How do you get a protein to hold on to a surface that is greasy in one place and charged right next door? That was the problem posed by our target, an HTH luxR-type domain-containing protein. Its site mixed aromatic rings on helices with small polar groups, lysines and arginine, and our binder was a nanobody.

Here is the target sequence: MNYKDTSDEDLVVAVNGDSMEAFEELYDRYWSKLYLAAQKRIHSNEHAEEMVQDFFTHLWFNRKKLVLKKNFSTYAFTAIRYQVLNFIDKENVRRNYMDHLSANVASFDNSTEETVFLHNLHESIEREVNRLPEKCRMVFNLSRNAQKNNKEIADEMDISEKTVEKHLTKAIKRLRVSLNDALFLIVLLLLR

And here is the starting nanobody: EVQLVESGGGLVQAGGSLRLSCAASGFTFRGAGLYWYRQAPGKEREWVAAIADEENIFYADSVKGRFTISRDNSKNTVYLQMNSLKPEDTAVYYCNVEVFRRPFRPEDYWGQGTQVTVSS

In silico complex, binder last:
Amino acid sequence: MNYKDTSDEDLVVAVNGDSMEAFEELYDRYWSKLYLAAQKRIHSNEHAEEMVQDFFTHLWFNRKKLVLKKNFSTYAFTAIRYQVLNFIDKENVRRNYMDHLSANVASFDNSTEETVFLHNLHESIEREVNRLPEKCRMVFNLSRNAQKNNKEIADEMDISEKTVEKHLTKAIKRLRVSLNDALFLIVLLLLR
Amino acid sequence: EVQLVESGGGLVQAGGSLRLSCAASGFTFRGAGLYWYRQAPGKEREWVAAIADEENIFYADSVKGRFTISRDNSKNTVYLQMNSLKPEDTAVYYCNVEVFRRPFRPEDYWGQGTQVTVSS
């Protein structure tokens, strides 16, 4: 199925119907835009990547419940904006706490059901990524940052592009065995 | 309680302008998605414009270049500036907000609407 000419709203309907191809098209249309929107505000590549990863993870895993009666672009950017604002608010609270002379050490707990669910998915993926052989883990993590291609990874690690491909292939094969199908789909989309 | 109050509707001649306002309360405004919809007699409610932030503003094709959505977070208000109005813009205009209290799962709230009538 060629979804390139399909409206975002029709793609969401197809995703609700379990179309991985429609999900991939939404990912391709929006990943970089959402990443840049987050990164501009928080100046952390890692946290910006996490926010966008959380968005697409939530979109897929909750696709059956997700009824978008509205413009998908607005939903997506507003969802990222909420995450950015929440992150900024937490950072301001953390800094004020650090400046306090006799502050009780109270952990800031943001444990809504959605937050806990996404955290548990992240932990599951990260647990299996952390069990990868070191070189495979390094290559996988650099590739997961959607801004780095095999040449950039090779230059950073001082290895050949062919060696990068070998490590990435090995990482993907091990994760395919250790993750369930849904989590593995998310991993494949993160590497694109 | 979330409250949305539209104002600024009325009767205007074709080619004229109106500015709609939606005053909001009962939620954290700066983190909400803001929308205008309209419903002409005998038709389904249709999306008109949306704003996530100053860089992410979206319009239906039928209103691009004529309508401008904006938000004022200090006043908890969303606006719709409507220029070059046509008789086919006649409708009840509704303010709609997506309020996030949890990541990625907004709650929808609607205003009561304000009538816009564009005469020939």
């Amino acid at each position: 199925m060629n979804y390139k000419d399909t409206s975002d709203e029709d793609l969401v309907v197809a995703v609700n119907g379990d179309s991985m191809e429609a999900f991939e098209e939404l990912y391709d249309r929006y990943w970089s835009k959402l990443y840049l929107a987050a990164q501009k505000r928080i100046h952390s590549n890692e946290h910006a990547e996490e926010m966008v990863q959380d968005f697409f993870t939530h979109l897929w895993f909750n696709r059956k419940k997700l009824v978008l009666k509205k413009n998908f672009s607005t939903y997506a950017f507003t969802a990222i904006r909420y995450q950015v604002l929440n992150f900024i608010d937490k950072e301001n609270v953390r800094r004020n706490y650090m400046d306090h002379l006799s502050a009780n050490v109270a952990s800031f707990d943001n444990s809504t059901e959605e937050t806990v669910f996404l955290h548990n998915l992240h932990e599951s993926i990260e647990r299996e990524v952390n069990r990868l052989p070191e070189k495979c883990r390094m290559v996988f993590n650099l590739s997961r940052n959607a801004q780095k291609n095999n040449k950039e990874i090779a230059d950073e690690m001082d290895i050949s592009e062919k060696t990068v491909e070998k490590h990435l292939t090995k990482a993907i094969k091990r994760l395919r065995v250790s993750l369930n199908d849904a989590l593995f789909l998310i991993v494949l989309l993160l590497l694109r | 309680e979330v409250q949305l109050v539209e104002s600024g509707g009325g009767l205007v001649q074709a080619g004229g302008s109106l500015r709609l306002s939606c005053a909001a309360s009962g939620f954290t405004f700066r983190g909400a998605g803001l929308y205008w919809y309209r419903q002409a007699p005998g038709k389904e409610r249709e999306w008109v414009a949306a704003i996530a932030d100053e860089e992410n503003i979206f319009y239906a094709d039928s209103v691009k270049g004529r309508f401008t959505i904006s938000r004022d977070n200090s006043k908890n208000t969303v606006y719709l500036q409507m220029n070059s109005l046509k008789p086919e813009d006649t409708a009840v205009y509704y303010c709609n907000v997506e309020v996030f209290r949890r990541p990625f799962r907004p709650e929808d709230y609607w205003g009561q609407g304000t009538q816009v009538t564009v005469s020939s």

Every structure and every change in binding that I describe was predicted by computation, and none was observed in an experiment. Residues are numbered sequentially along each chain, without an antibody numbering scheme. Each round began from the best design so far, which I call the parent sequence.

Round one made two swaps in the binder's CDR3 loop, Glu98→Gly and Asp108→Gly, and together they were predicted to be very harmful. Glu98 had rested against the target's Lys70, and Asp108 had formed a salt bridge with it. With glycines there, no reliable bound structure emerged. Losing the acids around that lysine could explain it, but so could a floppier loop.

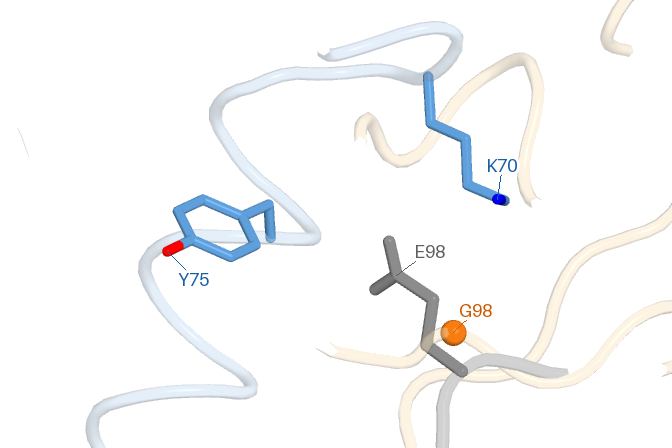
Glu98→Gly is overlaid on the parent's pose near target Lys70 and Tyr75, with the old side chain gray, the new residue orange and the target's residues blue. The close-ups each come from a single predicted structure, whose polar contacts are dashed; the text goes by what most predictions agree on, which may be fewer bonds.

Round two combined Tyr35→Trp in CDR1 with Glu98→Ile and Phe104→Tyr in CDR3, a set predicted to be strongly harmful. Tyr35 had touched target Lys70 and Thr74, with Glu98 also against Lys70. Phe104 had nestled among target Asp54, Phe55, His58, Ala79 and Gln83, its backbone hydrogen-bonded to Tyr75. The variant could not be placed with confidence, and no single swap could be blamed.

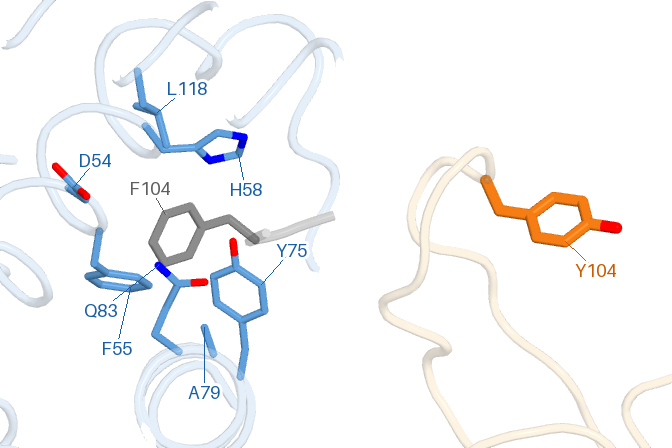
Phe104→Tyr is overlaid on the parent's pose among target Asp54, Phe55, His58, Tyr75, Ala79 and Gln83.

In round three, Glu98→Trp alone was predicted to be harmful. A bulky, neutral ring replaced the acid beside target Lys70, and the binding geometry became uncertain. Perhaps that spot preferred a negative charge, which glycine, isoleucine and tryptophan all lacked.

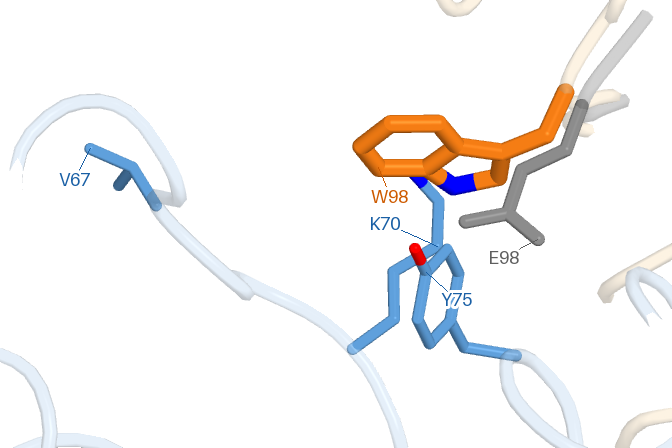
Glu98→Trp is superimposed on the parent's pose beside target Val67, Lys70 and Tyr75.

Round four paired Ala52→Ser in CDR2 with Phe100→Trp in CDR3, and the predicted effect was very harmful. Ala52 had lain against target Phe77, while Phe100 had fitted among target Tyr75, Thr78, Ala79 and Tyr82. No dependable structure remained to inspect. A hydroxyl might have disturbed the first nonpolar contact, or a larger ring might have crowded the second site.

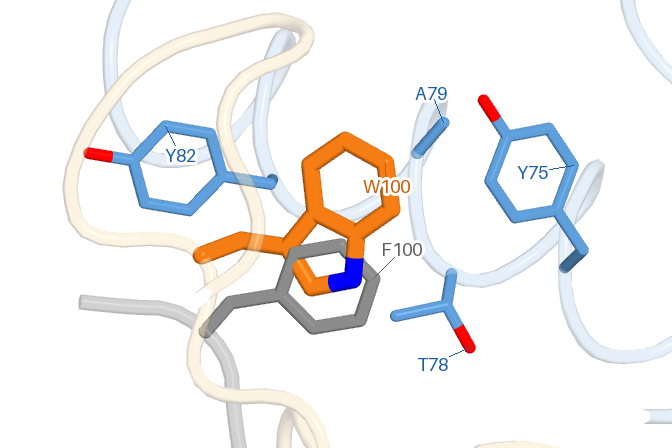
Phe100→Trp appears with target Tyr75, Thr78, Ala79 and Tyr82.

Round five brought Asn56→Asp and Phe58→Asn in CDR2, plus Arg102→Gly in CDR3, and was predicted to be helpful. Asn56 had simply leaned on target Phe77. Asp56 kept that contact and added hydrogen bonds to target Ser73 and Thr74, including the threonine's backbone. Phe58 had covered those same target residues, whereas Asn58 hydrogen-bonded to Asn71 and Thr74. Position 102 only grazed target Tyr82, before and after.

There was a price in CDR3: Phe104 lost its hydrogen bond to target Tyr75 and its contact with Gln83, and Pro106 eased away from Tyr75. Pairing the target's hydroxyl and amide groups with polar partners plausibly outweighed this, although no swap was tested alone. All three entered the parent sequence.

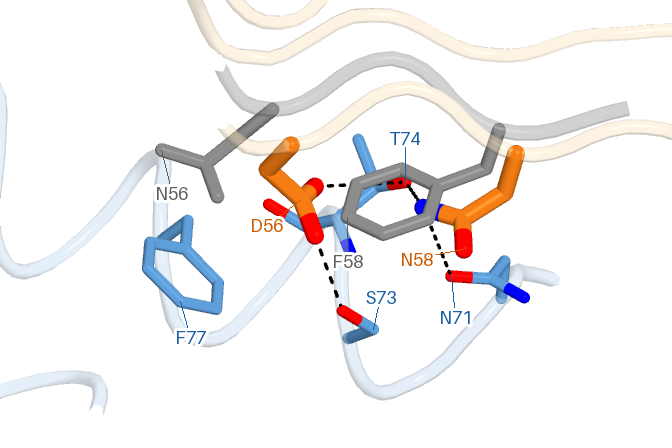
Phe58→Asn and Asn56→Asp are shown with target Asn71, Ser73, Thr74 and Phe77.

Round six tried Tyr35→Trp by itself, and it was predicted to be severely harmful. The tyrosine had sat against target Lys70 and Thr74, and tryptophan gave no convincing complex. Since both are aromatic, I would infer that the larger ring did not fit, though the missing hydroxyl might also have mattered.

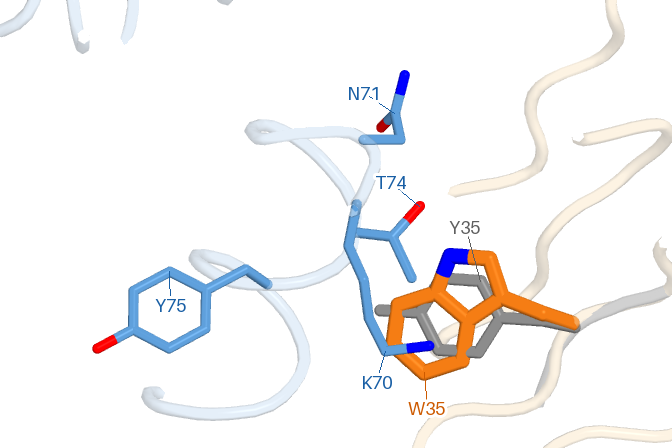
Tyr35→Trp is overlaid on the parent's pose near target Lys70, Asn71, Thr74 and Tyr75.

The CDR2 swaps of round seven, Ala50→Met and Ala52→Phe, were predicted to be highly harmful. Ala50 had met target Thr74, and Ala52 by now touched Phe77 and Thr78. When a lone methyl group already reaches the target, there is usually little spare room. Crowding was therefore a likely cause, but there was no trustworthy structure to confirm it.

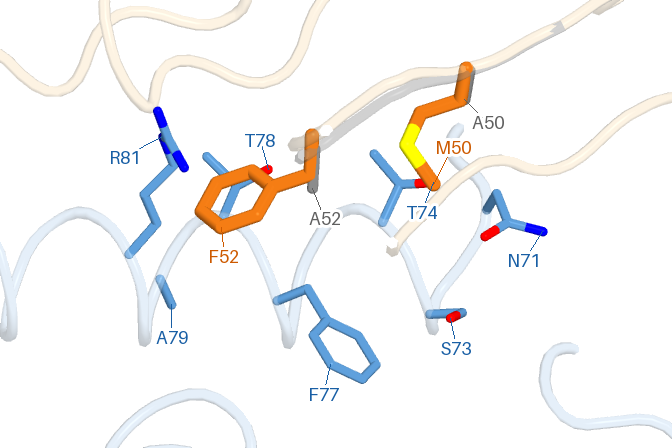
Ala52→Phe and Ala50→Met are set onto the parent's pose near target Thr74, Phe77, Thr78 and their neighbors.

Round eight changed only Phe104→Lys, which was predicted to be very harmful. The ring had lain against target Asp54, Phe55 and His58. You might imagine lysine pairing with that aspartate, yet no credible arrangement appeared. This patch seemed to need a broad, nonpolar face more than a complementary charge.

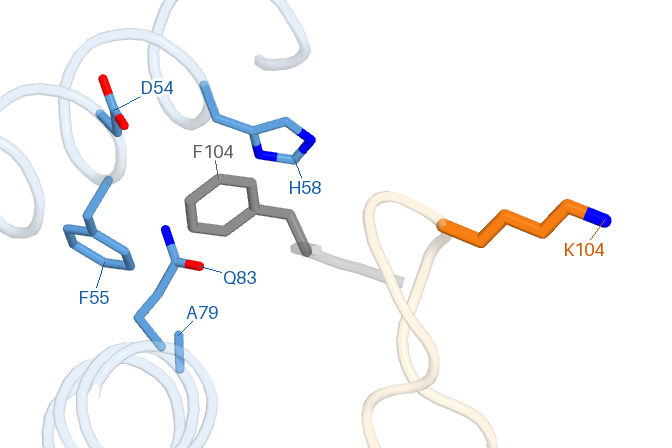
Phe104→Lys is overlaid on the parent's pose among target Asp54, Phe55, His58, Ala79 and Gln83.

In round nine, Ala52→Val came with Pro103→His in CDR3, and the pair was predicted to be strongly harmful. Ala52 had been tucked against target Phe77 and Thr78, while Pro103 only brushed Tyr82. The new contacts could not be established. Valine's branch might have been too much bulk, or losing proline might have reshaped the loop.

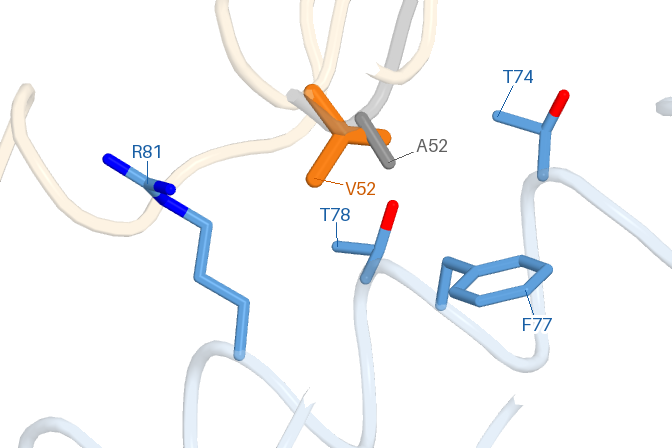
Ala52→Val appears with target Thr74, Phe77, Thr78 and Arg81.

Round ten joined Gly31→Tyr in CDR1 to Ala52→Phe and Asp108→Gln, with a result predicted to be very harmful. Gly31 had skimmed target Thr78, Arg81 and Leu85, Ala52 had met Phe77 and Thr78, and Asp108 had paired with Lys70. Adding two rings while removing a charge left the complex unresolved, and any of those changes could have contributed.

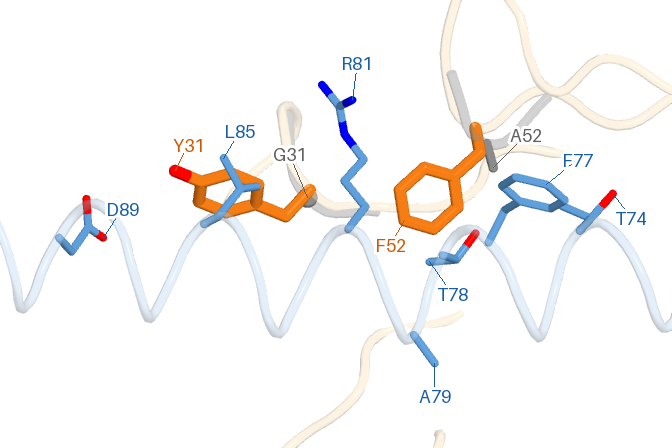
Ala52→Phe and Gly31→Tyr are superimposed on the parent's pose near target Phe77, Thr78, Arg81 and Leu85.

For round eleven, the swaps were Arg30→Leu in CDR1 with Phe104→Thr and Pro106→Trp in CDR3, jointly predicted to be severely harmful. Arg30 had touched target Leu85, formed a salt bridge with Asp89 and made a backbone hydrogen bond to Arg81. Leucine could not supply that charge, threonine removed the ring facing target Phe55 and His58, and tryptophan replaced a proline that scarcely reached Tyr75. No reliable pose emerged, and the effects could not be separated.

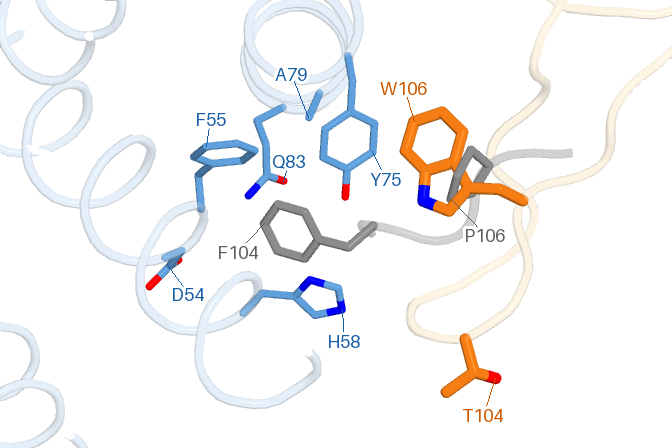
Phe104→Thr and Pro106→Trp are overlaid on the parent's pose with target Asp54, Phe55, His58 and Tyr75.

Round twelve made one CDR1 swap, Thr28→Asp, and it was predicted to be helpful. Neither residue kept a consistent contact with the target, so the contacts did not explain the gain. Longer-range attraction to the site's positive charges was only a possibility. Asp28 joined the parent sequence.

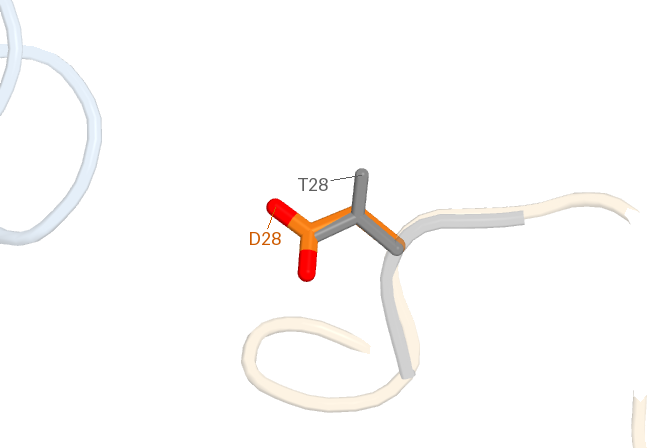
Thr28→Asp is shown with no target residue close enough to be drawn.

Round thirteen tried Gly31→Asn with Asn96→Glu in CDR3, a pair predicted to be harmless, leaving the design about level. Asn31 settled against target Tyr82, where glycine had made only glancing contacts nearby. Asn96 had hydrogen-bonded to target Lys70, but Glu96 merely brushed Lys69. Elsewhere, the binder's Asn58 recovered a hydrogen bond to Asn71 that had lapsed, and Pro106 returned to Tyr75. Gains and losses apparently cancelled, and neither swap was kept.

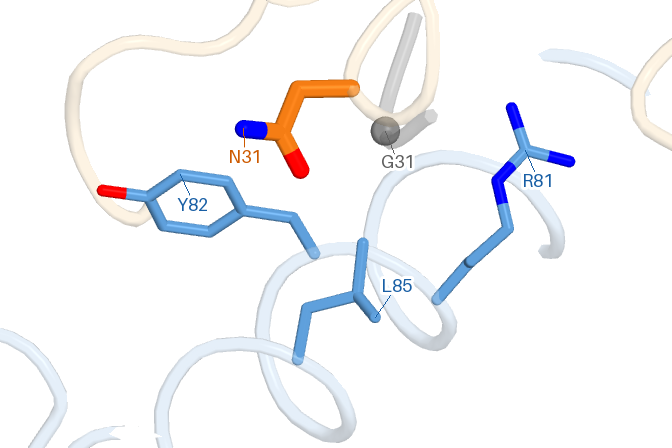
Gly31→Asn appears with target Arg81, Tyr82 and Leu85.

In round fourteen, Gly31→Glu and Phe100→Glu were predicted to be highly harmful. Gly31 had little contact to lose, but Phe100 had filled the space among target Tyr75, Thr78, Ala79 and Tyr82. Burying a carboxylate there would probably have been costly. Still, the variant had no dependable pose, and Glu31 could have shared the blame.

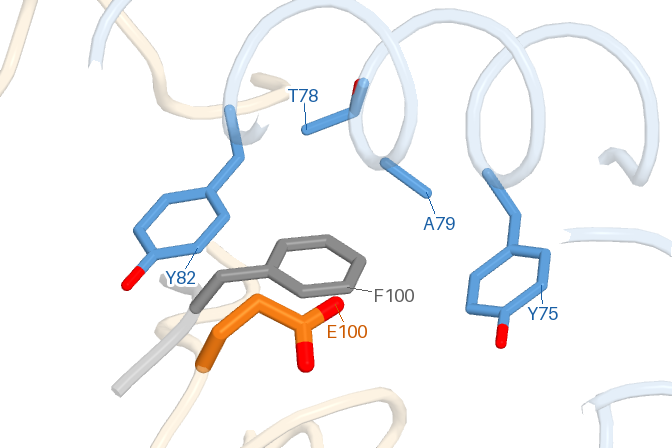
Phe100→Glu is set onto the parent's pose among target Tyr75, Thr78, Ala79 and Tyr82.

Round fifteen combined Asp56→Ala with Asp108→Asn and was predicted to be harmless, with no real gain or loss. Ala56 gave up the hydrogen bonds to target Ser73 and Thr74 but stayed against Phe77. Asn108 held target Lys70 through a hydrogen bond in place of the salt bridge. Neither negative charge therefore seemed essential in this setting. The parent sequence stayed as it was.

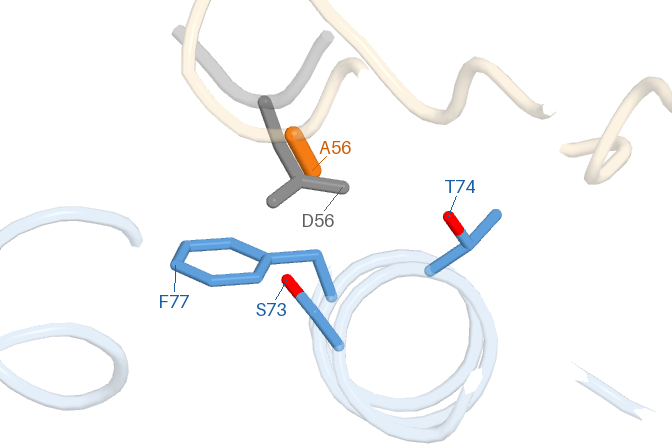
Asp56→Ala is shown with target Ser73, Thr74 and Phe77.

Round sixteen introduced Glu54→Asp in the binder's CDR2 and Asn96→Leu in CDR3, which together were predicted to be helpful. Glu54 had formed a salt bridge with target Arg41, whereas the shorter aspartate had no lasting partner. Leu96 traded a hydrogen bond to target Lys70 for packing against it, and the binder's Glu98 gained both packing and a salt bridge there. Asn58 also regained its bond to target Asn71, while Asp56 lost its bond to Thr74.

Remember that lysine is a hydrocarbon chain with a charged tip. Offering it both nonpolar contact and acidic partners might explain the gain, although neither swap was isolated. Both were carried forward.

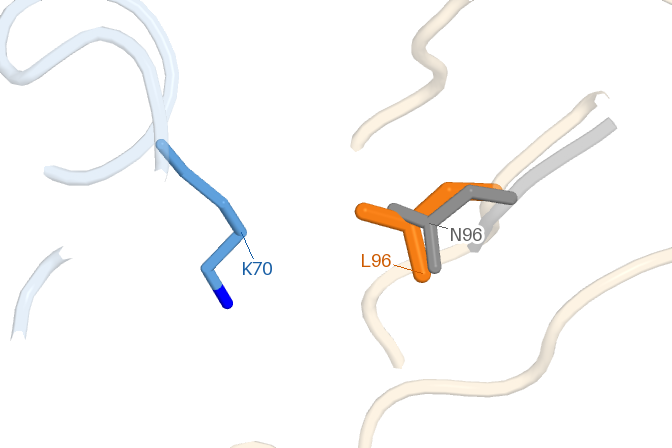
Asn96→Leu appears beside target Lys70.

That design was the best overall, carrying Thr28→Asp, Glu54→Asp, Asn56→Asp, Phe58→Asn, Asn96→Leu and Arg102→Gly. It was predicted to be far better than the start, though confidence in its modelled interface was only moderate.

Here is its sequence: EVQLVESGGGLVQAGGSLRLSCAASGFDFRGAGLYWYRQAPGKEREWVAAIADDEDINYADSVKGRFTISRDNSKNTVYLQMNSLKPEDTAVYYCLVEVFRGPFRPEDYWGQGTQVTVSS

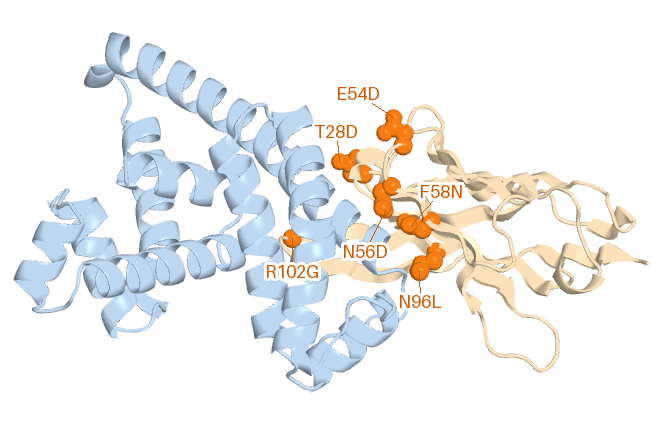
The whole final complex shows the target in pale blue and the binder in pale orange, with side chains that differ from the start as orange spheres.

So what did this target want from a binder? The predictions favored phenylalanine at binder positions 100 and 104, the first against target Tyr75, Thr78, Ala79 and Tyr82, and the second against target Asp54, Phe55 and His58. They favored surrounding target Lys70 with packing from Tyr35 and Leu96 and charge from Glu98 and Asp108, although asparagine was tolerated at 108. In CDR2, they favored small alanines at 50 and 52 against target Thr74 and Phe77, with polar Asn58 and the more dispensable Asp56 facing Asn71, Ser73 and Thr74. The binder's Asp53 and Glu55 also paired with target Arg81 and Lys40, but were never varied, and Asp28 helped without a steady contact.

The clearest things to avoid were tryptophan at 35 or 98 and lysine at 104. With less certainty, because those swaps came in combinations, the predictions also argued against enlarging the alanines at 50 and 52, replacing Phe100, or cutting both acids beside the target's Lys70 down to glycine.